Researcher: The binder covers a patch of strands, loops and a short acidic helix on a DUF3850 domain-containing protein from Bacillota. It is a helical minibinder of 84 residues.

Target: MISVKGDDFKMAEHTRHKLKIKEDFANAIITGDKNFEIRKNDRGFQRGDLIEFVVVDDKGVAHHHEIDEYIYKINYVMNGYGLKNGYVVFGIEDVFK

Starting binder: GPFSEKAVREVHKDILAEVFEVSPGDKKKKKKLRKDIEKQLSNLEKIKKYLDSIPPSAYPGYYDLKRSVKRMAKKLEKLKEKLQ

This is the structural model for those sequences.
Amino acid sequence: MISVKGDDFKMAEHTRHKLKIKEDFANAIITGDKNFEIRKNDRGFQRGDLIEFVVVDDKGVAHHHEIDEYIYKINYVMNGYGLKNGYVVFGIEDVFK
Amino acid sequence: GPFSEKAVREVHKDILAEVFEVSPGDKKKKKKLRKDIEKQLSNLEKIKKYLDSIPPSAYPGYYDLKRSVKRMAKKLEKLKEKLQ
Repeated sequence: MISVKGDDFKMAEHTRHKLKIKEDFANAIITGDKNFEIRKNDRGFQRGDLIEFVVVDDKGVAHHHEIDEYIYKINYVMNGYGLKNGYVVFGIEDVFK
Repeated sequence: GPFSEKAVREVHKDILAEVFEVSPGDKKKKKKLRKDIEKQLSNLEKIKKYLDSIPPSAYPGYYDLKRSVKRMAKKLEKLKEKLQ
């Protein structure tokens, strides 16, 4: 299909975000206890976007973690409900669950 | 060691993302992705054979890497089947 209005008829573009995360949260994502993130929406997180994580310590230094081999997709995004203005909650799932 | 763990994992994630995004009808891209997967599986097998040839104490994180290689290989085999 040829787009008449680019943005109105374009297929959604997926952005691949690389996000820093603390080890305890990464552990919870790996076990399946945690399937969401709360983030300042400084990147326009959208359903269908891809997420990969880099585990960092309290000083912001990156280190290896099992989560380094995973890609997630955002499966929903919400705001409001007591969240600070400019913040979203988004759900994530393994792209090939 | 004889390989970069970071590079291996980055290639793995690139393959995952490309497979997720490939259009169902794009047979040329699917064929390329199957070749990329086969190359990566060959690399993972080389890493596995290297680890099998040394004592666990000779490589920091031996068991973690061995498990990671197994997980990545299993995932890539499944994705290869999906692309057929």

Modeller: All the structures and outcomes here are computed, and none has been confirmed by experiment. Each round is compared with the best design so far.

Researcher: The first edit is F20A. In the binder's first helix, Phe20 rests against target Leu50, Lys73, Val95 and Phe96.

Modeller: It is predicted to diminish binding sharply, leaving no reliable pose. This design probably depends on the ring to cover that largely nonpolar patch.

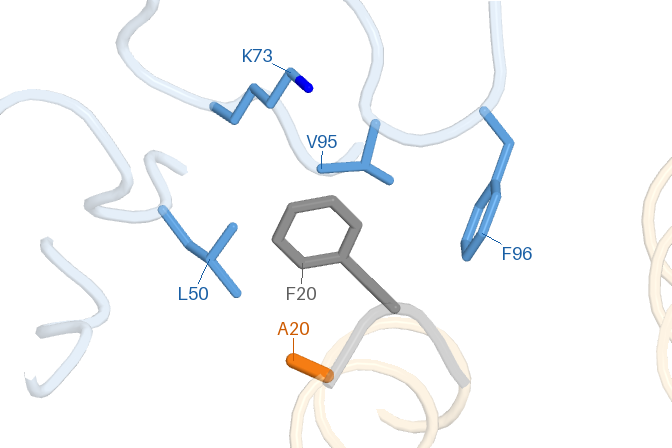
F20A overlaid on the earlier pose by target Leu50, Lys73, Val95 and Phe96, with the old side chain gray, the new orange and target residues blue. In every panel, a dashed line is a polar contact in that particular model; the text goes by what most predictions agree on, which may be fewer bonds.

Researcher: What about D64S? Binder Asp64, in the third helix, has no consistent target contact.

Modeller: The ranking is essentially unchanged, so Asp64 stays. Serine only grazes target His64, and binder Lys75 loses its salt bridge to target Asp94.

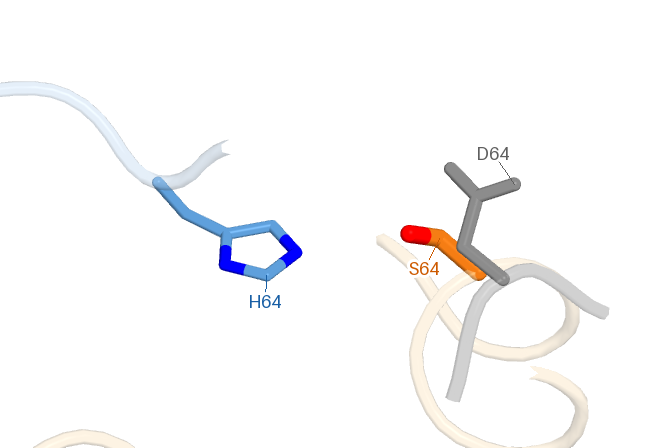
D64S beside target His64.

Researcher: And V19T, where the first helix's valine leans on target Phe96?

Modeller: That is a predicted gain, and it is carried forward. Threonine has a similar shape and keeps the Phe96 contact. Its hydroxyl may suit a partly exposed position, though the contacts don't explain the improvement.

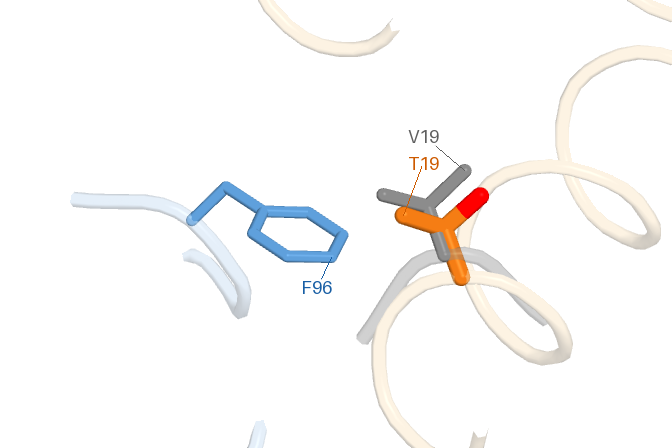
V19T beside target Phe96.

Researcher: A17V changes a binder alanine that lies against target Arg16, on a strand.

Modeller: It is computed to be strongly unfavorable. Valine also reaches target Leu50 and Ile71, but the binder shifts, and its Lys13 leaves target Glu69 and Tyr70. The extra bulk seems to push the helix out of place.

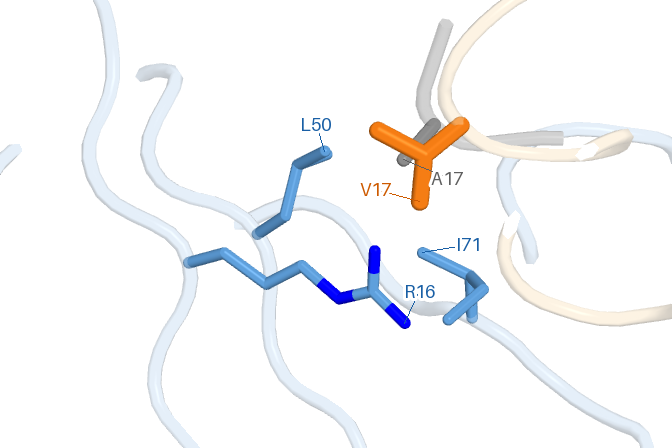
A17V with target Arg16, Leu50 and Ile71.

Researcher: How does F20Y+Q40A fare? Binder Phe20 sits on the Leu50 patch, while Gln40, in the second helix, has no regular target partner.

Modeller: It ranks far worse, with no dependable pose. A hydroxyl could be costly to bury there, but the two edits can't be separated.

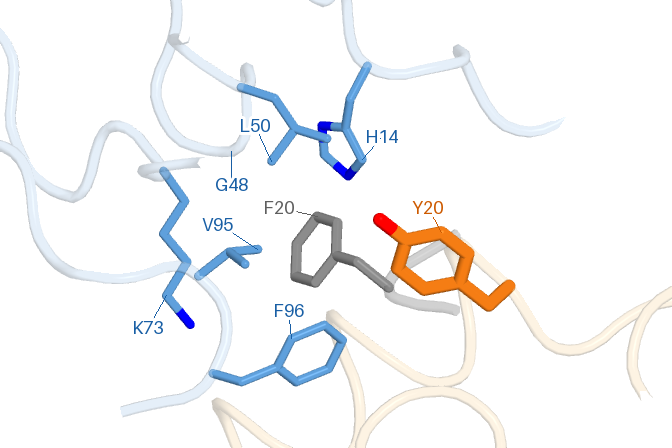
F20Y overlaid on the earlier pose near target Leu50, Lys73, Val95 and Phe96.

Researcher: Take F20A+R71I. Besides the ring, this replaces the third helix's Arg71, which forms salt bridges with target Glu66 and Glu69.

Modeller: The pair is predicted to destabilize the complex severely, and the placement becomes uncertain. Losing nonpolar packing and charge pairing together is a plausible cause.

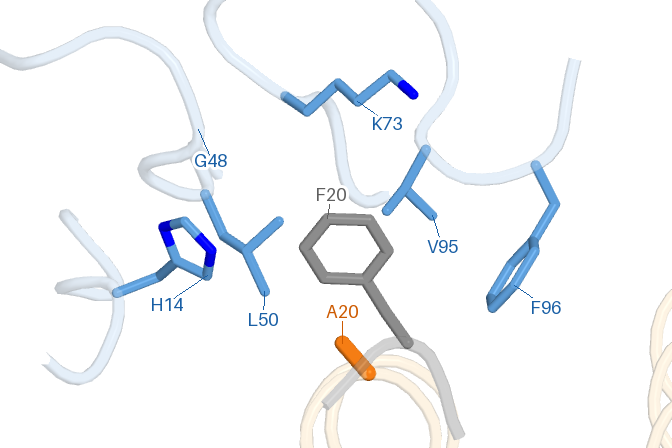
F20A overlaid on the earlier pose by target Leu50, Lys73 and Phe96.

Researcher: What of L16F+K82V? Binder Leu16 nestles against target Ile71 and Phe96, and Lys82, in the third helix, just brushes Phe96.

Modeller: A large predicted loss. The binder adopts a different pose, with Phe16 grazing target Val77 and Val82 lacking a lasting contact. The ring may not fit the leucine's space, though either edit could contribute.

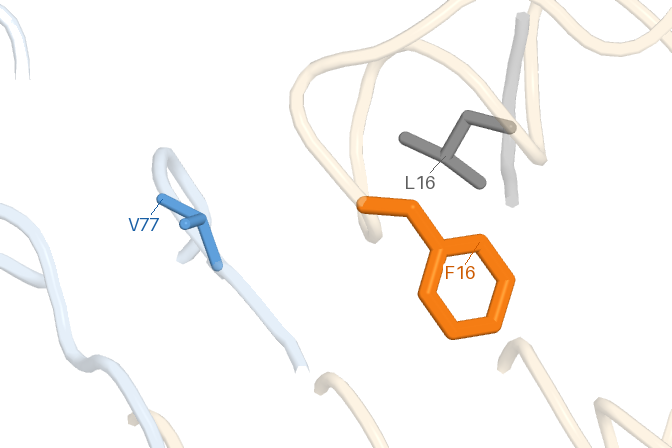
L16F near target Val77, with the old binder laid onto the new pose.

Researcher: In E10W+K75R, binder Glu10 starts near the like-charged target Glu52. Lys75 pairs with target Asp94 and hydrogen-bonds to the backbone of Phe96.

Modeller: That ranks much worse. Tryptophan finds no steady partner. Arginine keeps the Asp94 bridge and touches target Tyr70, but lacks the backbone bond. Either change might outweigh any relief from repulsion.

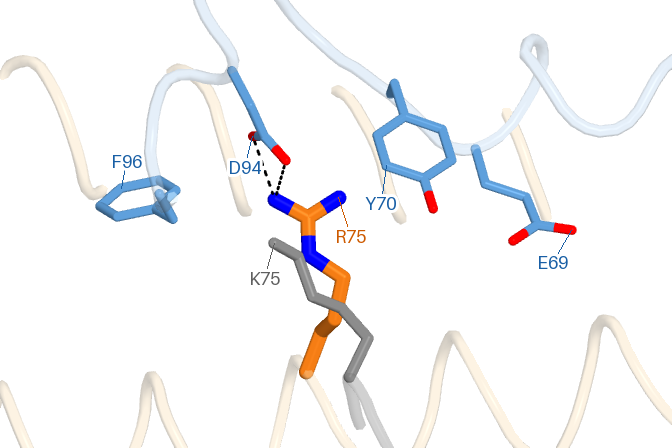
K75R among target Tyr70, Asp94 and Phe96.

Researcher: Consider K13N+A17W. Binder Lys13 bridges to target Glu52, bonds to the Asp68 backbone and lies along Glu69, Tyr70 and Ile71. Ala17 touches target Arg16.

Modeller: Together they are predicted to diminish binding greatly. Asparagine manages only a hydrogen bond to Glu52, while tryptophan spreads over target Arg16, Leu50, Glu52 and Ile71. The pose moves, and binder Asp14 loses its bridge to Arg16 as other polar links form. Crowding at 17 would echo A17V, but the lost charge may matter too.

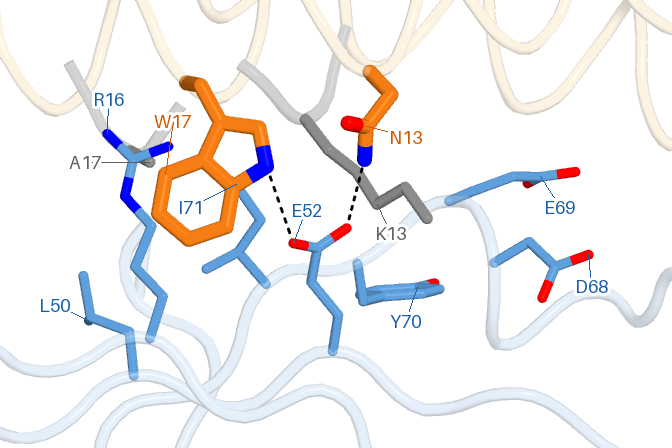
K13N+A17W with target Arg16, Leu50, Glu52 and Ile71.

Researcher: D14L+L16A alters the binder aspartate paired with target Arg16 and the leucine against target Ile71 and Phe96.

Modeller: It is computed to be highly unfavorable, and no trustworthy pose emerges. Leucine cannot pair with a charge and alanine covers less surface, so both could be responsible.

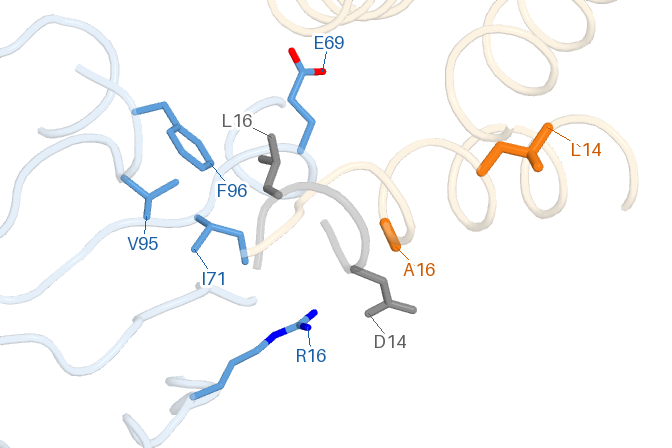
D14L+L16A overlaid on the earlier pose by target Arg16, Ile71 and Phe96.

Researcher: And R71I alone, at the binder arginine linking target Glu66 and Glu69?

Modeller: By itself it brings a steep predicted loss, without a convincing pose. The acidic helix apparently needs a positive partner, which isoleucine cannot be.

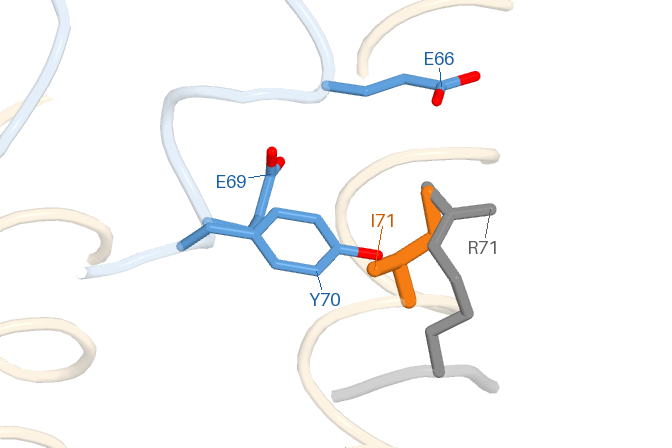
R71I near target Glu66, Glu69 and Tyr70.

Researcher: What happens with K13R+E21V? Binder Lys13 pairs with target Glu52, and Glu21, further along that helix, skims target His14 and Leu50.

Modeller: It ranks worse. Arginine keeps the Glu52 bridge but comes near the positive target Arg16 and Lys18, while valine settles against His14. Binder Lys75 also loses its bridge to target Asp94. Repulsion is one possible cause, though neither edit is isolated.

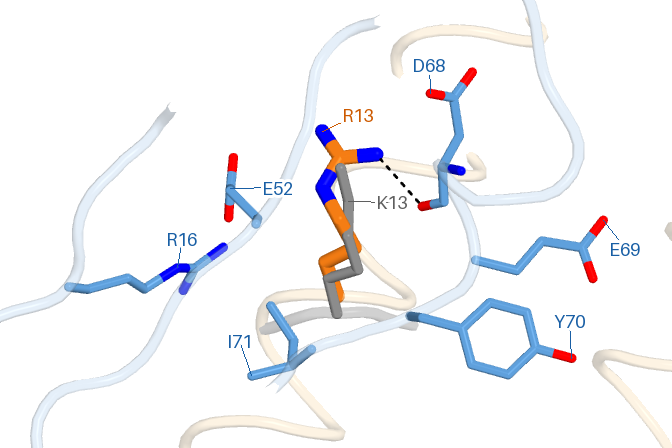
K13R with target Arg16, Glu52, Asp68 and Ile71.

Researcher: Then R9L+Q40H. In the first helix, Arg9 lies against target His64, Asp68 and Glu69, while binder Gln40 has no stable contact.

Modeller: This is predicted to stabilize the complex, and both edits are kept. Leucine retains Asp68 and Glu69, and His40 has no steady partner. Binder Lys13 lets go of those two acids, but Leu16 gains target Tyr70, Thr19 gains Val95 and Phe20 gains Ile71. The helix may sit more snugly, though I can't credit either edit alone.

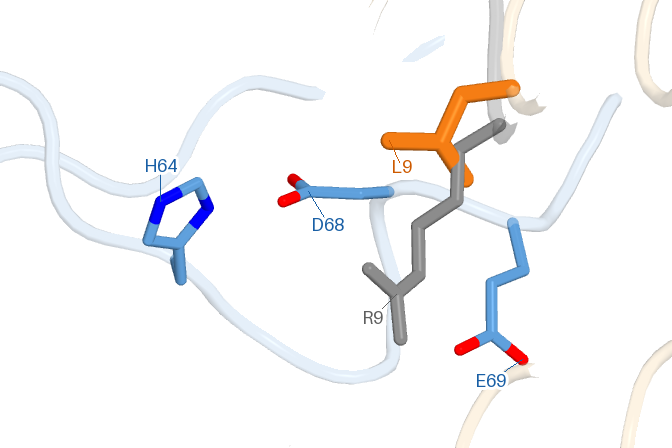
R9L with target His64, Asp68 and Glu69.

Researcher: How about H12Q+F20I? Binder His12 touches target Glu69, and Phe20 now spans target Leu50, Ile71, Tyr72, Lys73, Asp94 and Val95.

Modeller: It is predicted to destabilize the complex badly, with no well-defined pose. Branched isoleucine might fit poorly, or the histidine might be missed.

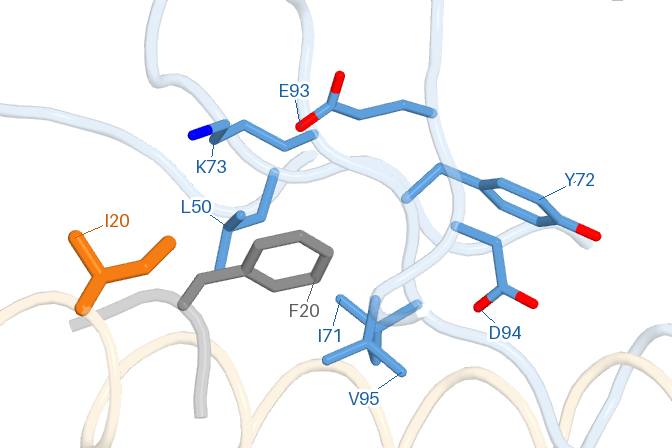
F20I overlaid on the earlier pose by target Leu50, Ile71, Lys73 and Val95.

Researcher: F20L+R71K replaces that same ring and the binder arginine bridging target Glu66 and Glu69.

Modeller: The predicted loss is large. Leucine touches only target Leu50 and Phe96, and lysine bridges only Glu66. Binder His12, Leu16 and Thr19 each lose a contact, while Glu10 and Lys13 gain some. Lysine's shorter reach may matter, but the cause remains unresolved.

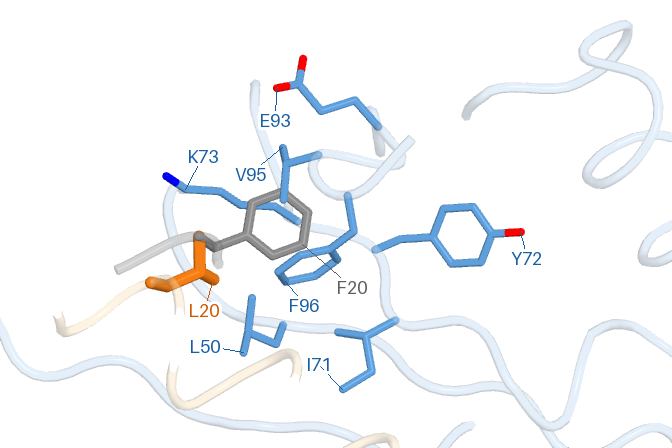
F20L near target Leu50, Ile71 and Phe96.

Researcher: What does F20A do in the best design so far, where the ring spans target Leu50 through to Val95?

Modeller: It ranks about level, so Phe20 stays. Alanine touches only Leu50, binder Ala17 meets target Arg16, and Thr19 leaves target Val95. Given the first round, V19T and R9L+Q40H seem to have reduced reliance on the ring. That also cautions against blaming the previous two losses simply on a smaller residue 20.

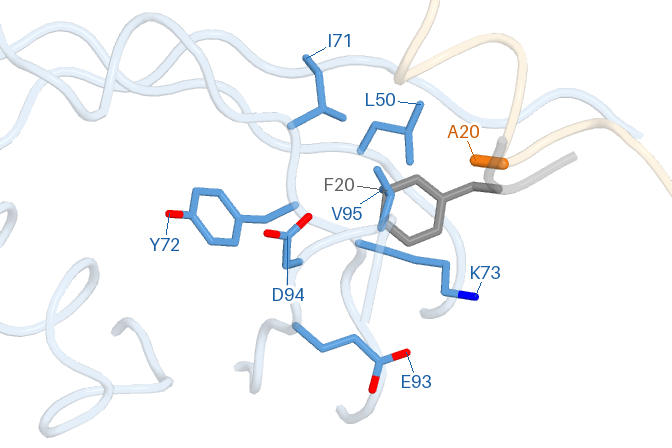
F20A with target Leu50, Ile71, Lys73 and Val95.

Researcher: And E18K+I54V? Neither binder Glu18, in the first helix, nor Ile54, in a loop, consistently touches the target.

Modeller: The pair is computed to be favorable and is kept. Neither new residue makes steady contact, though binder Leu16 gains target Val95. The effect is presumably indirect, and the contacts don't reveal which edit matters.

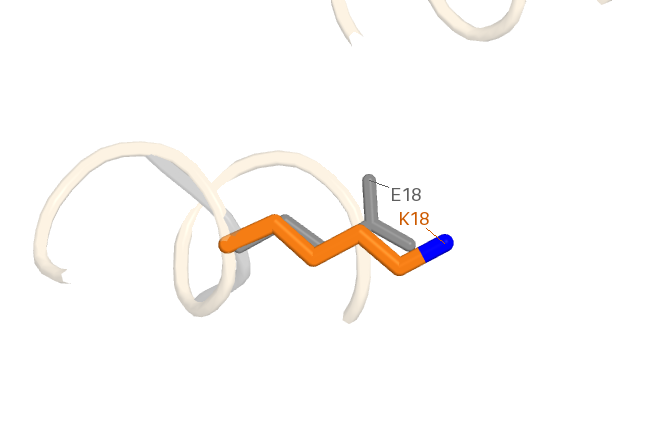
E18K, with no target residue close enough to draw.

Researcher: Which design is best overall?

Modeller: The one carrying R9L+E18K+V19T+Q40H+I54V. It ranks far better than the start, with a confidently predicted interface.

Final binder: GPFSEKAVLEVHKDILAKTFEVSPGDKKKKKKLRKDIEKHLSNLEKIKKYLDSVPPSAYPGYYDLKRSVKRMAKKLEKLKEKLQ

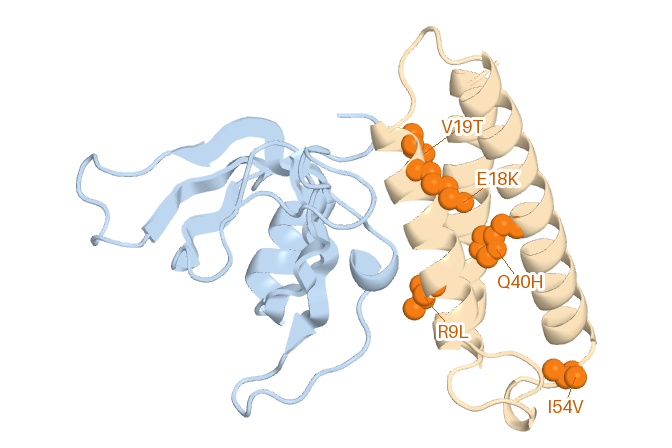
The final complex, with the target pale blue, the binder pale orange and the changed side chains as orange spheres.

Researcher: So what does this target want from a binder?

Modeller: The predictions favor nonpolar packing bordered by matched charges. On the binder's first helix, Leu16, Thr19 and Phe20 cover the patch around target Leu50, Ile71 and Val95, although the ring's importance depends on the rest of the design. Lys13 pairs with target Glu52, Glu10 and Asp14 pair with target Arg16, and Leu9 and His12 rest on the acidic helix.

On the binder's third helix, the clearest preference is arginine at 71, reaching target Glu66 and Glu69. Lys75 pairs with target Asp94 and joins Lys78, Leu79 and Lys82 around target Phe96.

The predictions argue against a nonpolar residue at binder position 71 and against bulk at 17, where added contacts come with a displaced pose. Keeping Lys13, Asp14, Leu16 and Lys75 also looks prudent, though that evidence comes only from paired edits.